# Substitutions in a nanobody against an Ensifer nodulation protein

Target, a nodulation protein from Ensifer (possibly one domain of it): METQSRGGLKNDGLQAALRRFPDKPLRIRQLMLGSESFRGLCEDLALAERALATIDTFEADVREERRREFEELIVSLADELNQFLT

Starting nanobody (VHH): QVQLQESGGGLVQAGGSLRLSCATSTHGFRGLNSAWFRQAPGKEREFVAVLNRIDDTTDYANSVKNRFTISRDNAKNTVYLQMNSLKPEDTAVYYCAAPGSSRDSRDLGSYSNWGQGTQVTVSS

Modelled complex:
Amino acid sequence: METQSRGGLKNDGLQAALRRFPDKPLRIRQLMLGSESFRGLCEDLALAERALATIDTFEADVREERRREFEELIVSLADELNQFLT
Amino acid sequence: QVQLQESGGGLVQAGGSLRLSCATSTHGFRGLNSAWFRQAPGKEREFVAVLNRIDDTTDYANSVKNRFTISRDNAKNTVYLQMNSLKPEDTAVYYCAAPGSSRDSRDLGSYSNWGQGTQVTVSS
């Protein structure tokens, strides 16, 4: 049966959450199974982190502003995830 | 934590224009998606428009496509909805919502915070 291939192997959101909150792996896995909102926030965290990691793909004259913007988004998203975990 | 404040609603004749604003009270939080929804009397709240802050992509309900434009101004922490060619069917309370996840960006449940709403009334 091959119904779980793509989602299970490409789990950037799960890995982003585990990196950020390494003390709570069981709770993170429970929320990934049971909460669409949590999954969405984790995916958004992964997207924001990837955007920051590839900041050099932005034009030089906007790069610093976009970097600050992505850093603020990451802090925001991490704060929302923390509310789920506490 | 995030506080959203809509403004710009009012009474306008069919064919007219209005620009709605949604301001946040914090500079450190901008959300991944910002969206507008609306609710006409007797109807469910429905999706109008969404802006993704990572890639600046937008999406619109079919009923408003080519008439409404969502945009943002990072310096003011403000998201706008420009509404042109207004019709009586656009009469509703308009709500801004943020933050929303990039998954299911049209879904009410993907947004954690909502403004109080601003009334738009389009007379014929």

The site is helical. One stretch of the target contributes S37, G40, L41, D44, L47 and A48, and another contributes E65, R66, E69, F70, E72, L73, S76, L77, E80 and F84. Numbering is sequential along each chain and follows no antibody scheme.

All structures and effects on binding here are a prediction model's estimates, not measurements. Each variant is built on and compared with the reference, the best design so far. The first reference is the starting nanobody, which the model cannot place confidently on the target.

## 1. F29->P

Binder F29 lies in CDR1 and has no assignable contacts without a reliable pose. The predicted effect is about neutral, and the reference stays. The variant is no easier to place, so little can be learned about this position.

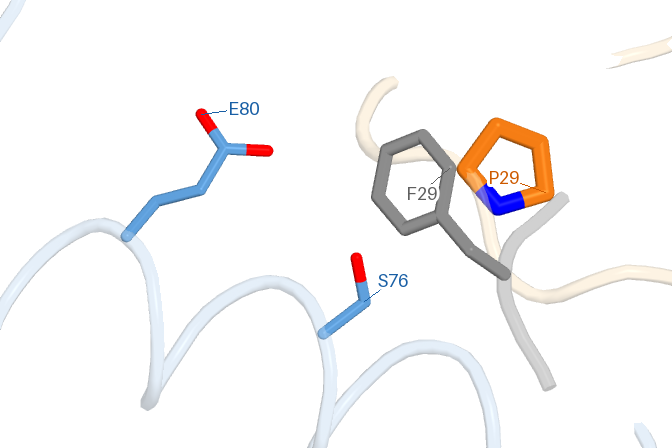
F29->P near target S76 and E80, with the old side chain gray, the new one orange and target residues blue. Throughout, dashed lines are the polar contacts of just the one model drawn; some don't hold up in repeat predictions, and the text doesn't count them.

## 2. L32->V/S101->Y

Binder L32 is in CDR1 and S101 in CDR3, and neither has known partners. The pair is expected to help, and this variant becomes the reference.

A defined pose emerges. V32 rests against target D44, while Y101 lies on target S37 and L41 and hydrogen-bonds to E80. Tyrosine plausibly suits this spot because its ring covers nonpolar surface while its hydroxyl reaches an acid, although the two substitutions cannot be credited separately.

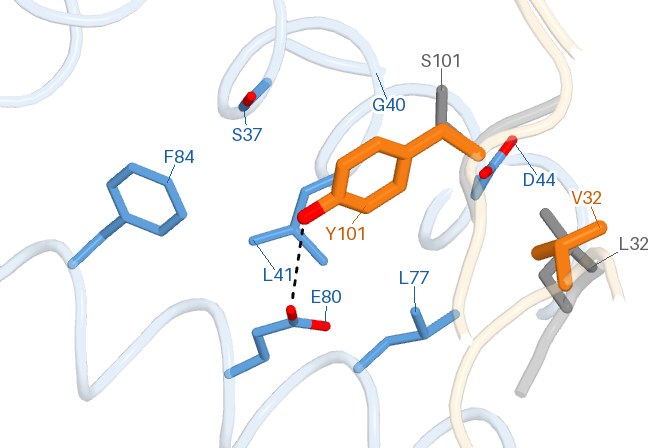
S101->Y and L32->V with target S37, G40, L41, D44, L77, E80 and F84.

## 3. D55->L

Binder D55, in CDR2, makes no persistent contact with the target. Predicted affinity rises sharply with leucine, and the substitution is carried forward.

L55 meets target L47, while neighboring binder I54 loses its contact with target L73. The likely benefit comes from placing a nonpolar side chain beside an exposed leucine, perhaps helped by removing a negative charge near an acidic surface.

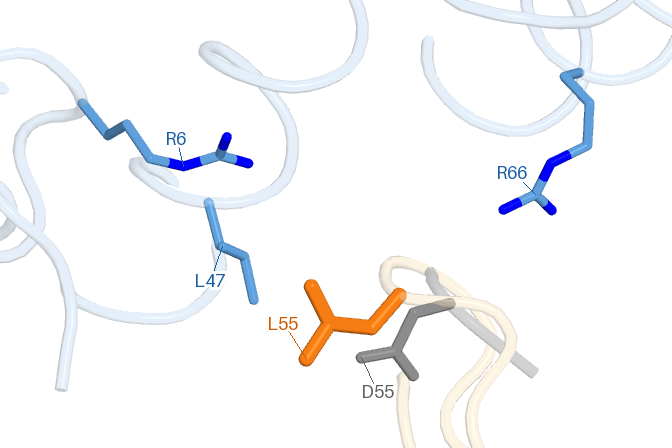
D55->L with target R6, L47 and R66.

## 4. I54->T/S102->T

Binder I54, in CDR2, sits against target D44, L47 and A48 and shares a backbone hydrogen bond with R66. Binder S102, in CDR3, makes two hydrogen bonds with target D44, one involving backbone. The change is computed to be strongly unfavorable.

The pose is no longer reliable. Threonine offers less nonpolar surface at 54 and adds a methyl group that may crowd the hydrogen bonds at 102; either could be responsible.

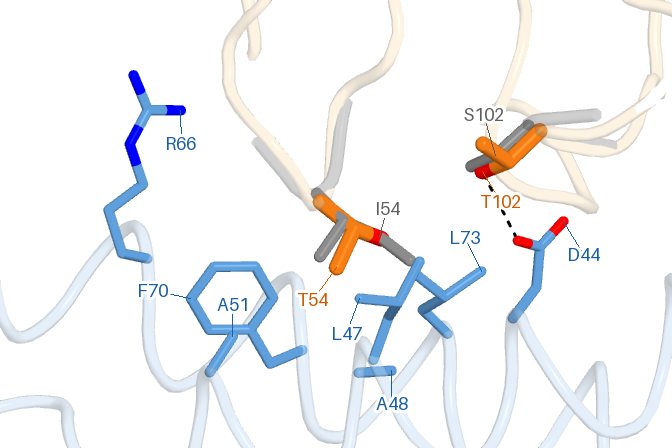
I54->T and S102->T with target D44, L47, A48, A51, R66, F70 and L73.

## 5. I54->F/S102->Y

The same two binder residues, I54 on the target's L47/A48 patch and S102 on its D44, now become aromatic. This is predicted to weaken binding greatly, and the reference is kept.

Again the model cannot settle on a placement. Rings may be too bulky for one or both positions, but the paired change does not show which.

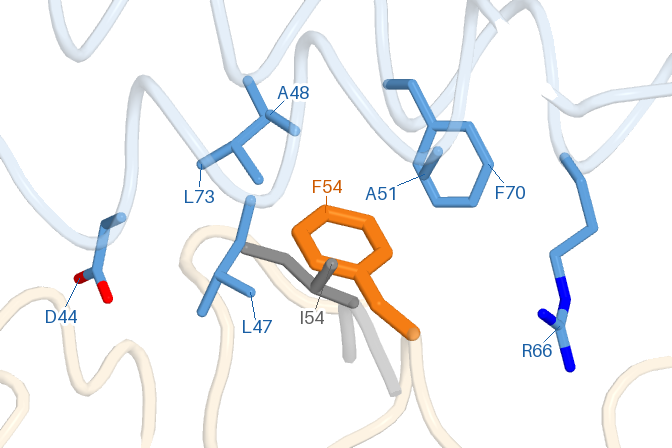
I54->F with target D44, L47, A48, A51, R66, F70 and L73.

## 6. R30->K/S102->R

Binder R30, in CDR1, only grazes target L73 and S76, while S102 holds target D44. The predicted effect is strongly negative.

K30 brushes target S76. R102 keeps the backbone bond with target D44 and forms a salt bridge with E36, but the second bond to D44 is gone. Binder I54 gains target F70 and L73, whereas Y101 loses its hydrogen bond to target E80 and R103 leaves target G40. The new salt bridge seems a poor trade for the close fit of CDR3, though K30 may contribute.

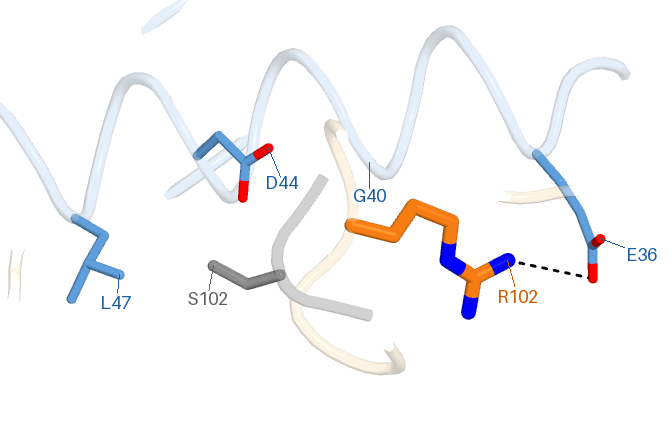
S102->R with target E36, G40, D44 and L47.

## 7. R30->L/V32->I/Y101->R

In the reference, R30 lightly touches target L73 and S76, V32 rests on D44, and Y101 covers G40 and L41 while hydrogen-bonding to E80. Together the substitutions are expected to hurt, and none is kept.

L30 finds no stable partner, I32 adds target L73, and binder I54 gains target F70. R101 stays on target G40 and forms a salt bridge with E80, but leaves L41. Charge pairing may not make up for the lost ring, although three changes make that uncertain.

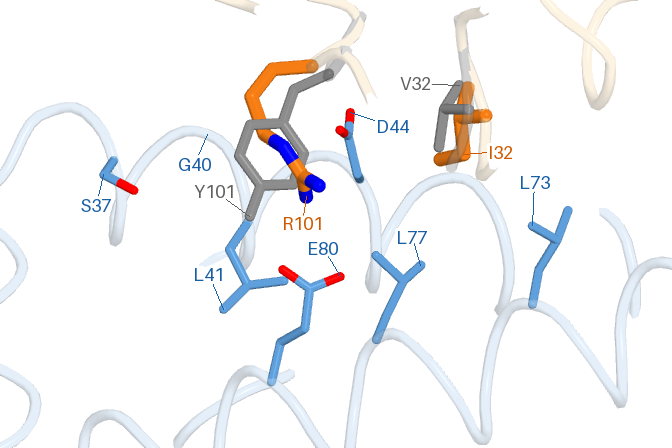
Y101->R and V32->I with target S37, G40, L41, D44, L73, L77 and E80.

## 8. G100->K

Binder G100, in CDR3, has no lasting target contact. Predicted affinity falls with lysine here.

The pose shifts, and K100 only skims target D44 and E80. Binder R30 gains a salt bridge with target E80, but hydrogen bonds are lost between the I54 backbone contact and target R66, and between framework N74 and target E69. In this loop, the lysine apparently cannot be accommodated without disturbing contacts elsewhere.

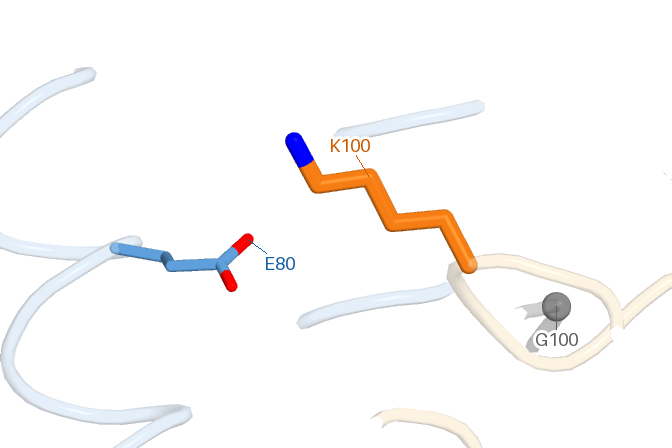
G100->K with target E80.

## 9. V32->N/R53->Y/Y101->W

Binder V32 touches target D44, and Y101 spans G40, L41 and E80. Binder R53, in CDR2, has a backbone hydrogen bond with target R66, a salt bridge with E69 and a contact with L73. The combination is computed to be highly unfavorable.

N32 adds a hydrogen bond to target D44. Y53 retains only the backbone bond, and W101 covers target S37, G40 and L41 without bonding to E80. Elsewhere, binder R30 gains target E72 and I54 gains L73, while L55 leaves L47. Losing the polar links to target E69 and E80 is a plausible cause.

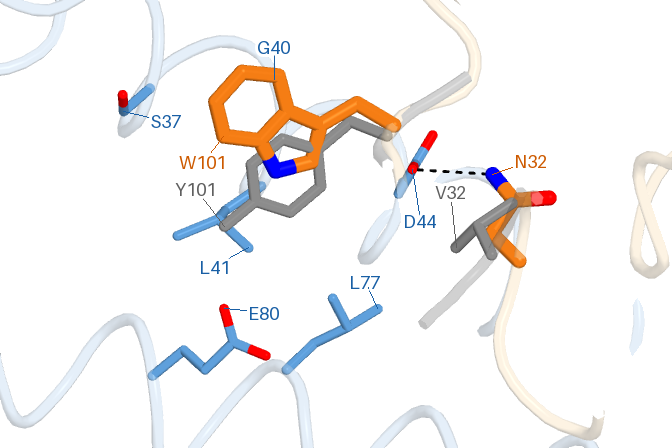
Y101->W and V32->N with target S37, G40, L41, D44, L77 and E80.

## 10. R30->W/Y101->S/S102->W

Binder R30 is at the fringe, by target L73 and S76. Y101 engages target G40, L41 and E80, and S102 bonds to D44. These substitutions are expected to hurt badly.

W30 makes no consistent contact, S101 just reaches target G40 and D44, and W102 glances off E43 and D44. Binder I54 gains target L73, but L55 loses L47. Moving the aromatic bulk one position along CDR3 probably sacrifices both the packing at 101 and the hydrogen bonds at 102.

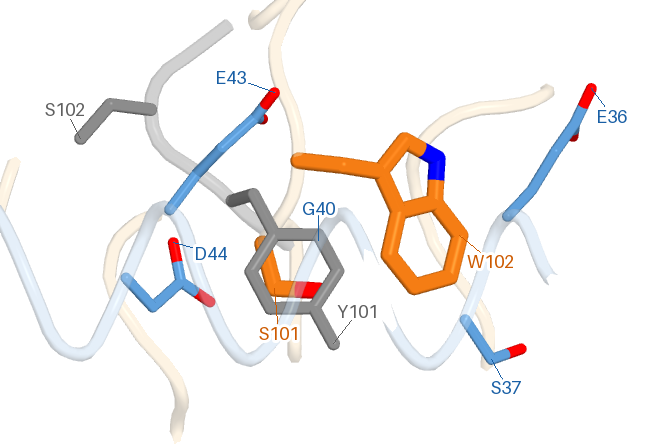
S102->W and Y101->S with target E36, S37, G40, E43 and D44, the old binder laid onto the new pose.

## 11. T57->S/P99->Q/G100->K

Binder T57 is in CDR2, and P99 and G100 are in CDR3; none contacts the target consistently. The set is predicted to strengthen binding greatly, and it becomes the reference.

K100 now lies against target E80 and forms a salt bridge with it, and binder R30 pairs with target E72. Y101 gives up target G40 and its hydrogen bond to E80, instead resting on S37, L41 and E80. A close approach of like charges, binder R103 and target R39, disappears. S57 and Q99 remain out of contact.

Since G100->K alone is predicted to hurt, its context matters. Removing the adjacent proline may free the loop to aim the lysine at target E80, but neither P99->Q nor T57->S is tested alone.

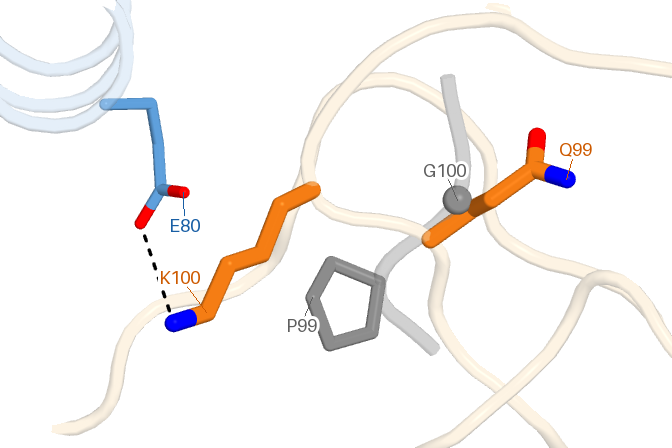
G100->K and P99->Q with target E80, the old binder laid onto the new pose.

## 12. Y101->P/S102->E

Binder Y101 rests on target S37, L41 and E80, and S102 still bonds twice to D44. Predicted affinity drops steeply.

No dependable pose remains. Proline removes the aromatic ring and constrains the backbone, while glutamate brings a negative charge toward target D44. Either could disrupt CDR3.

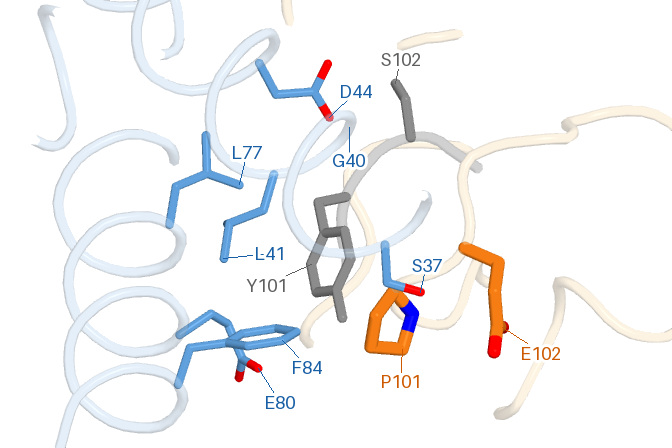
Y101->P and S102->E with target S37, G40, L41, D44, L77, E80 and F84, the variant laid onto the earlier design's pose.

## 13. R53->S

Binder R53 supplies a salt bridge with target E69 and a backbone hydrogen bond with R66. Shortening it has a large negative predicted effect.

S53 makes neither interaction and merely brushes target F70. Binder R30 loses target E72, V32 loses L77, and I54 loses its backbone bond with R66. New contacts, from binder F29 and I54 to target L73 and from binder K76 to target E69, do not compensate. This single substitution suggests that the arginine helps align both CDR1 and CDR2.

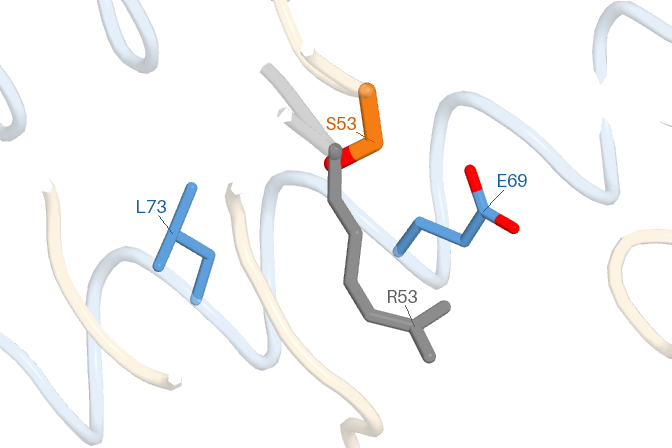
R53->S with target E69 and L73.

## 14. R53->Y/I54->R/D104->L

Binder R53 pairs with target E69, I54 sits on D44, L47 and A48, and both have backbone bonds with R66. Binder D104, in CDR3, has no regular partner. The variant is computed to be very unfavorable.

Its placement is uncertain. It probably suffers from removing the partner of target E69 and putting a charge on a largely nonpolar patch near target R66. The role of L104 is unknown.

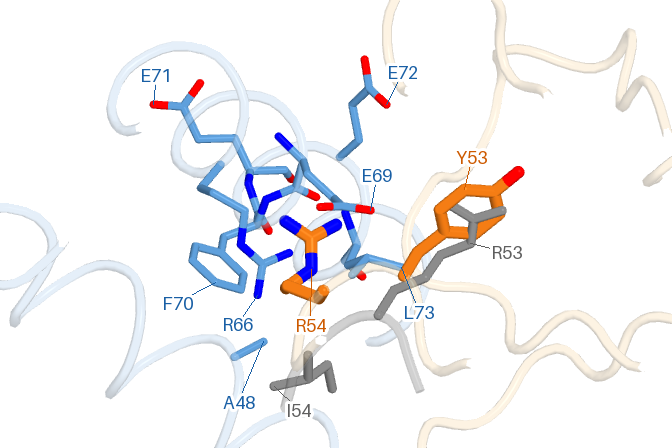
I54->R and R53->Y with target A48, R66, E69, F70, E71, E72 and L73, the variant laid onto the earlier design's pose.

## 15. Y101->K

Binder Y101 lies across target S37, L41 and E80. Lysine in its place is predicted to weaken binding severely.

This one change leaves the model without a trustworthy pose. A flexible, charged chain likely cannot replace the ring's broad contact, and target E80 already has a partner in binder K100.

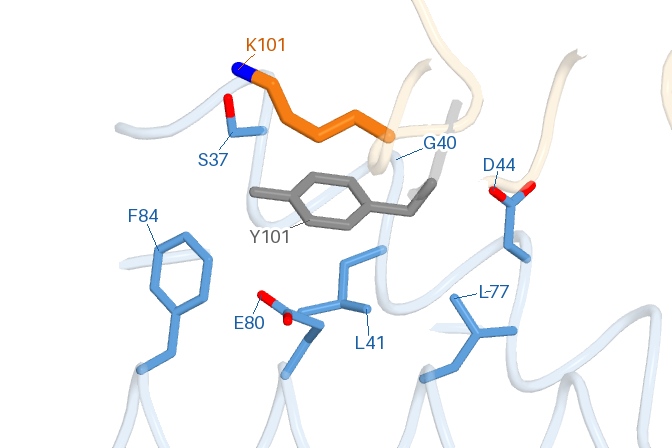
Y101->K with target S37, G40, L41, D44, L77, E80 and F84, the variant laid onto the earlier design's pose.

## 16. G31->D/Y101->N/D104->N

Binder G31, in CDR1, lightly touches target L73, Y101 covers S37, L41 and E80, and D104 has no stable contact. The substitutions are expected to hurt considerably, so the reference stands.

The binder again cannot be placed with confidence. Losing Y101 may be enough, as the lysine variant suggests, and D31 also adds a negative charge near an acidic surface.

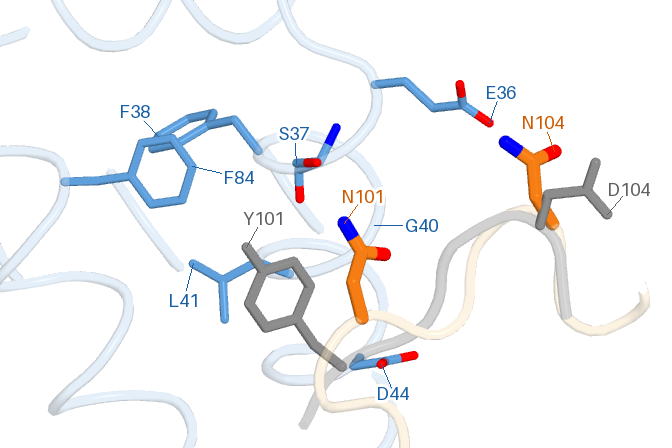
Y101->N and D104->N with target E36, S37, F38, G40, L41, D44 and F84, the variant laid onto the earlier design's pose.

## The resulting design

The best design is variant 11, carrying L32->V/D55->L/T57->S/P99->Q/G100->K/S101->Y. Its modelled interface is confident, and its predicted binding is far stronger than that of the start.

Final sequence: QVQLQESGGGLVQAGGSLRLSCATSTHGFRGVNSAWFRQAPGKEREFVAVLNRILDSTDYANSVKNRFTISRDNAKNTVYLQMNSLKPEDTAVYYCAAQKYSRDSRDLGSYSNWGQGTQVTVSS

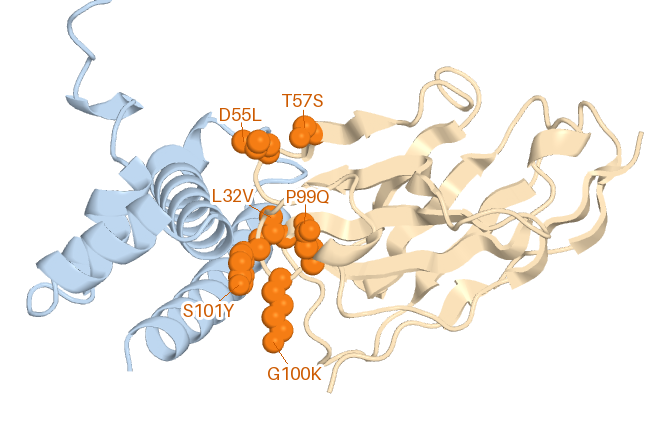
The whole final complex, with the target pale blue, the binder pale orange and side chains that differ from the start as orange spheres.

## What the predictions favor for this target

The predictions favor positive side chains aimed at the target's glutamates: binder R53 and framework R72 at E69, R30 at E72, and K100 at E80. Lysine at 100 is favored only alongside Q99 and S57. Framework N74 adds hydrogen bonds to target E65 and E69, while binder R72 carries the possible cost of lying near target R66.

Between these charges, the models favor nonpolar contacts, with binder I54 on target L47 and A48 and V32 on D44 and L77. Leucine is preferred over aspartate at binder 55, though its contact with target L47 is not a firm feature of the final model. In CDR3, the preferred arrangement is tyrosine at 101 over target S37, L41 and E80, a small serine at 102 bonding to D44, and R103 against S37.

The clearest changes to avoid, each tested alone, are shortening binder R53 to serine and exchanging Y101 for lysine. Every variant replacing I54 or S102 is also predicted to be much weaker, though always with other substitutions present. A new salt bridge is not favored when it comes at the cost of existing packing and hydrogen bonds.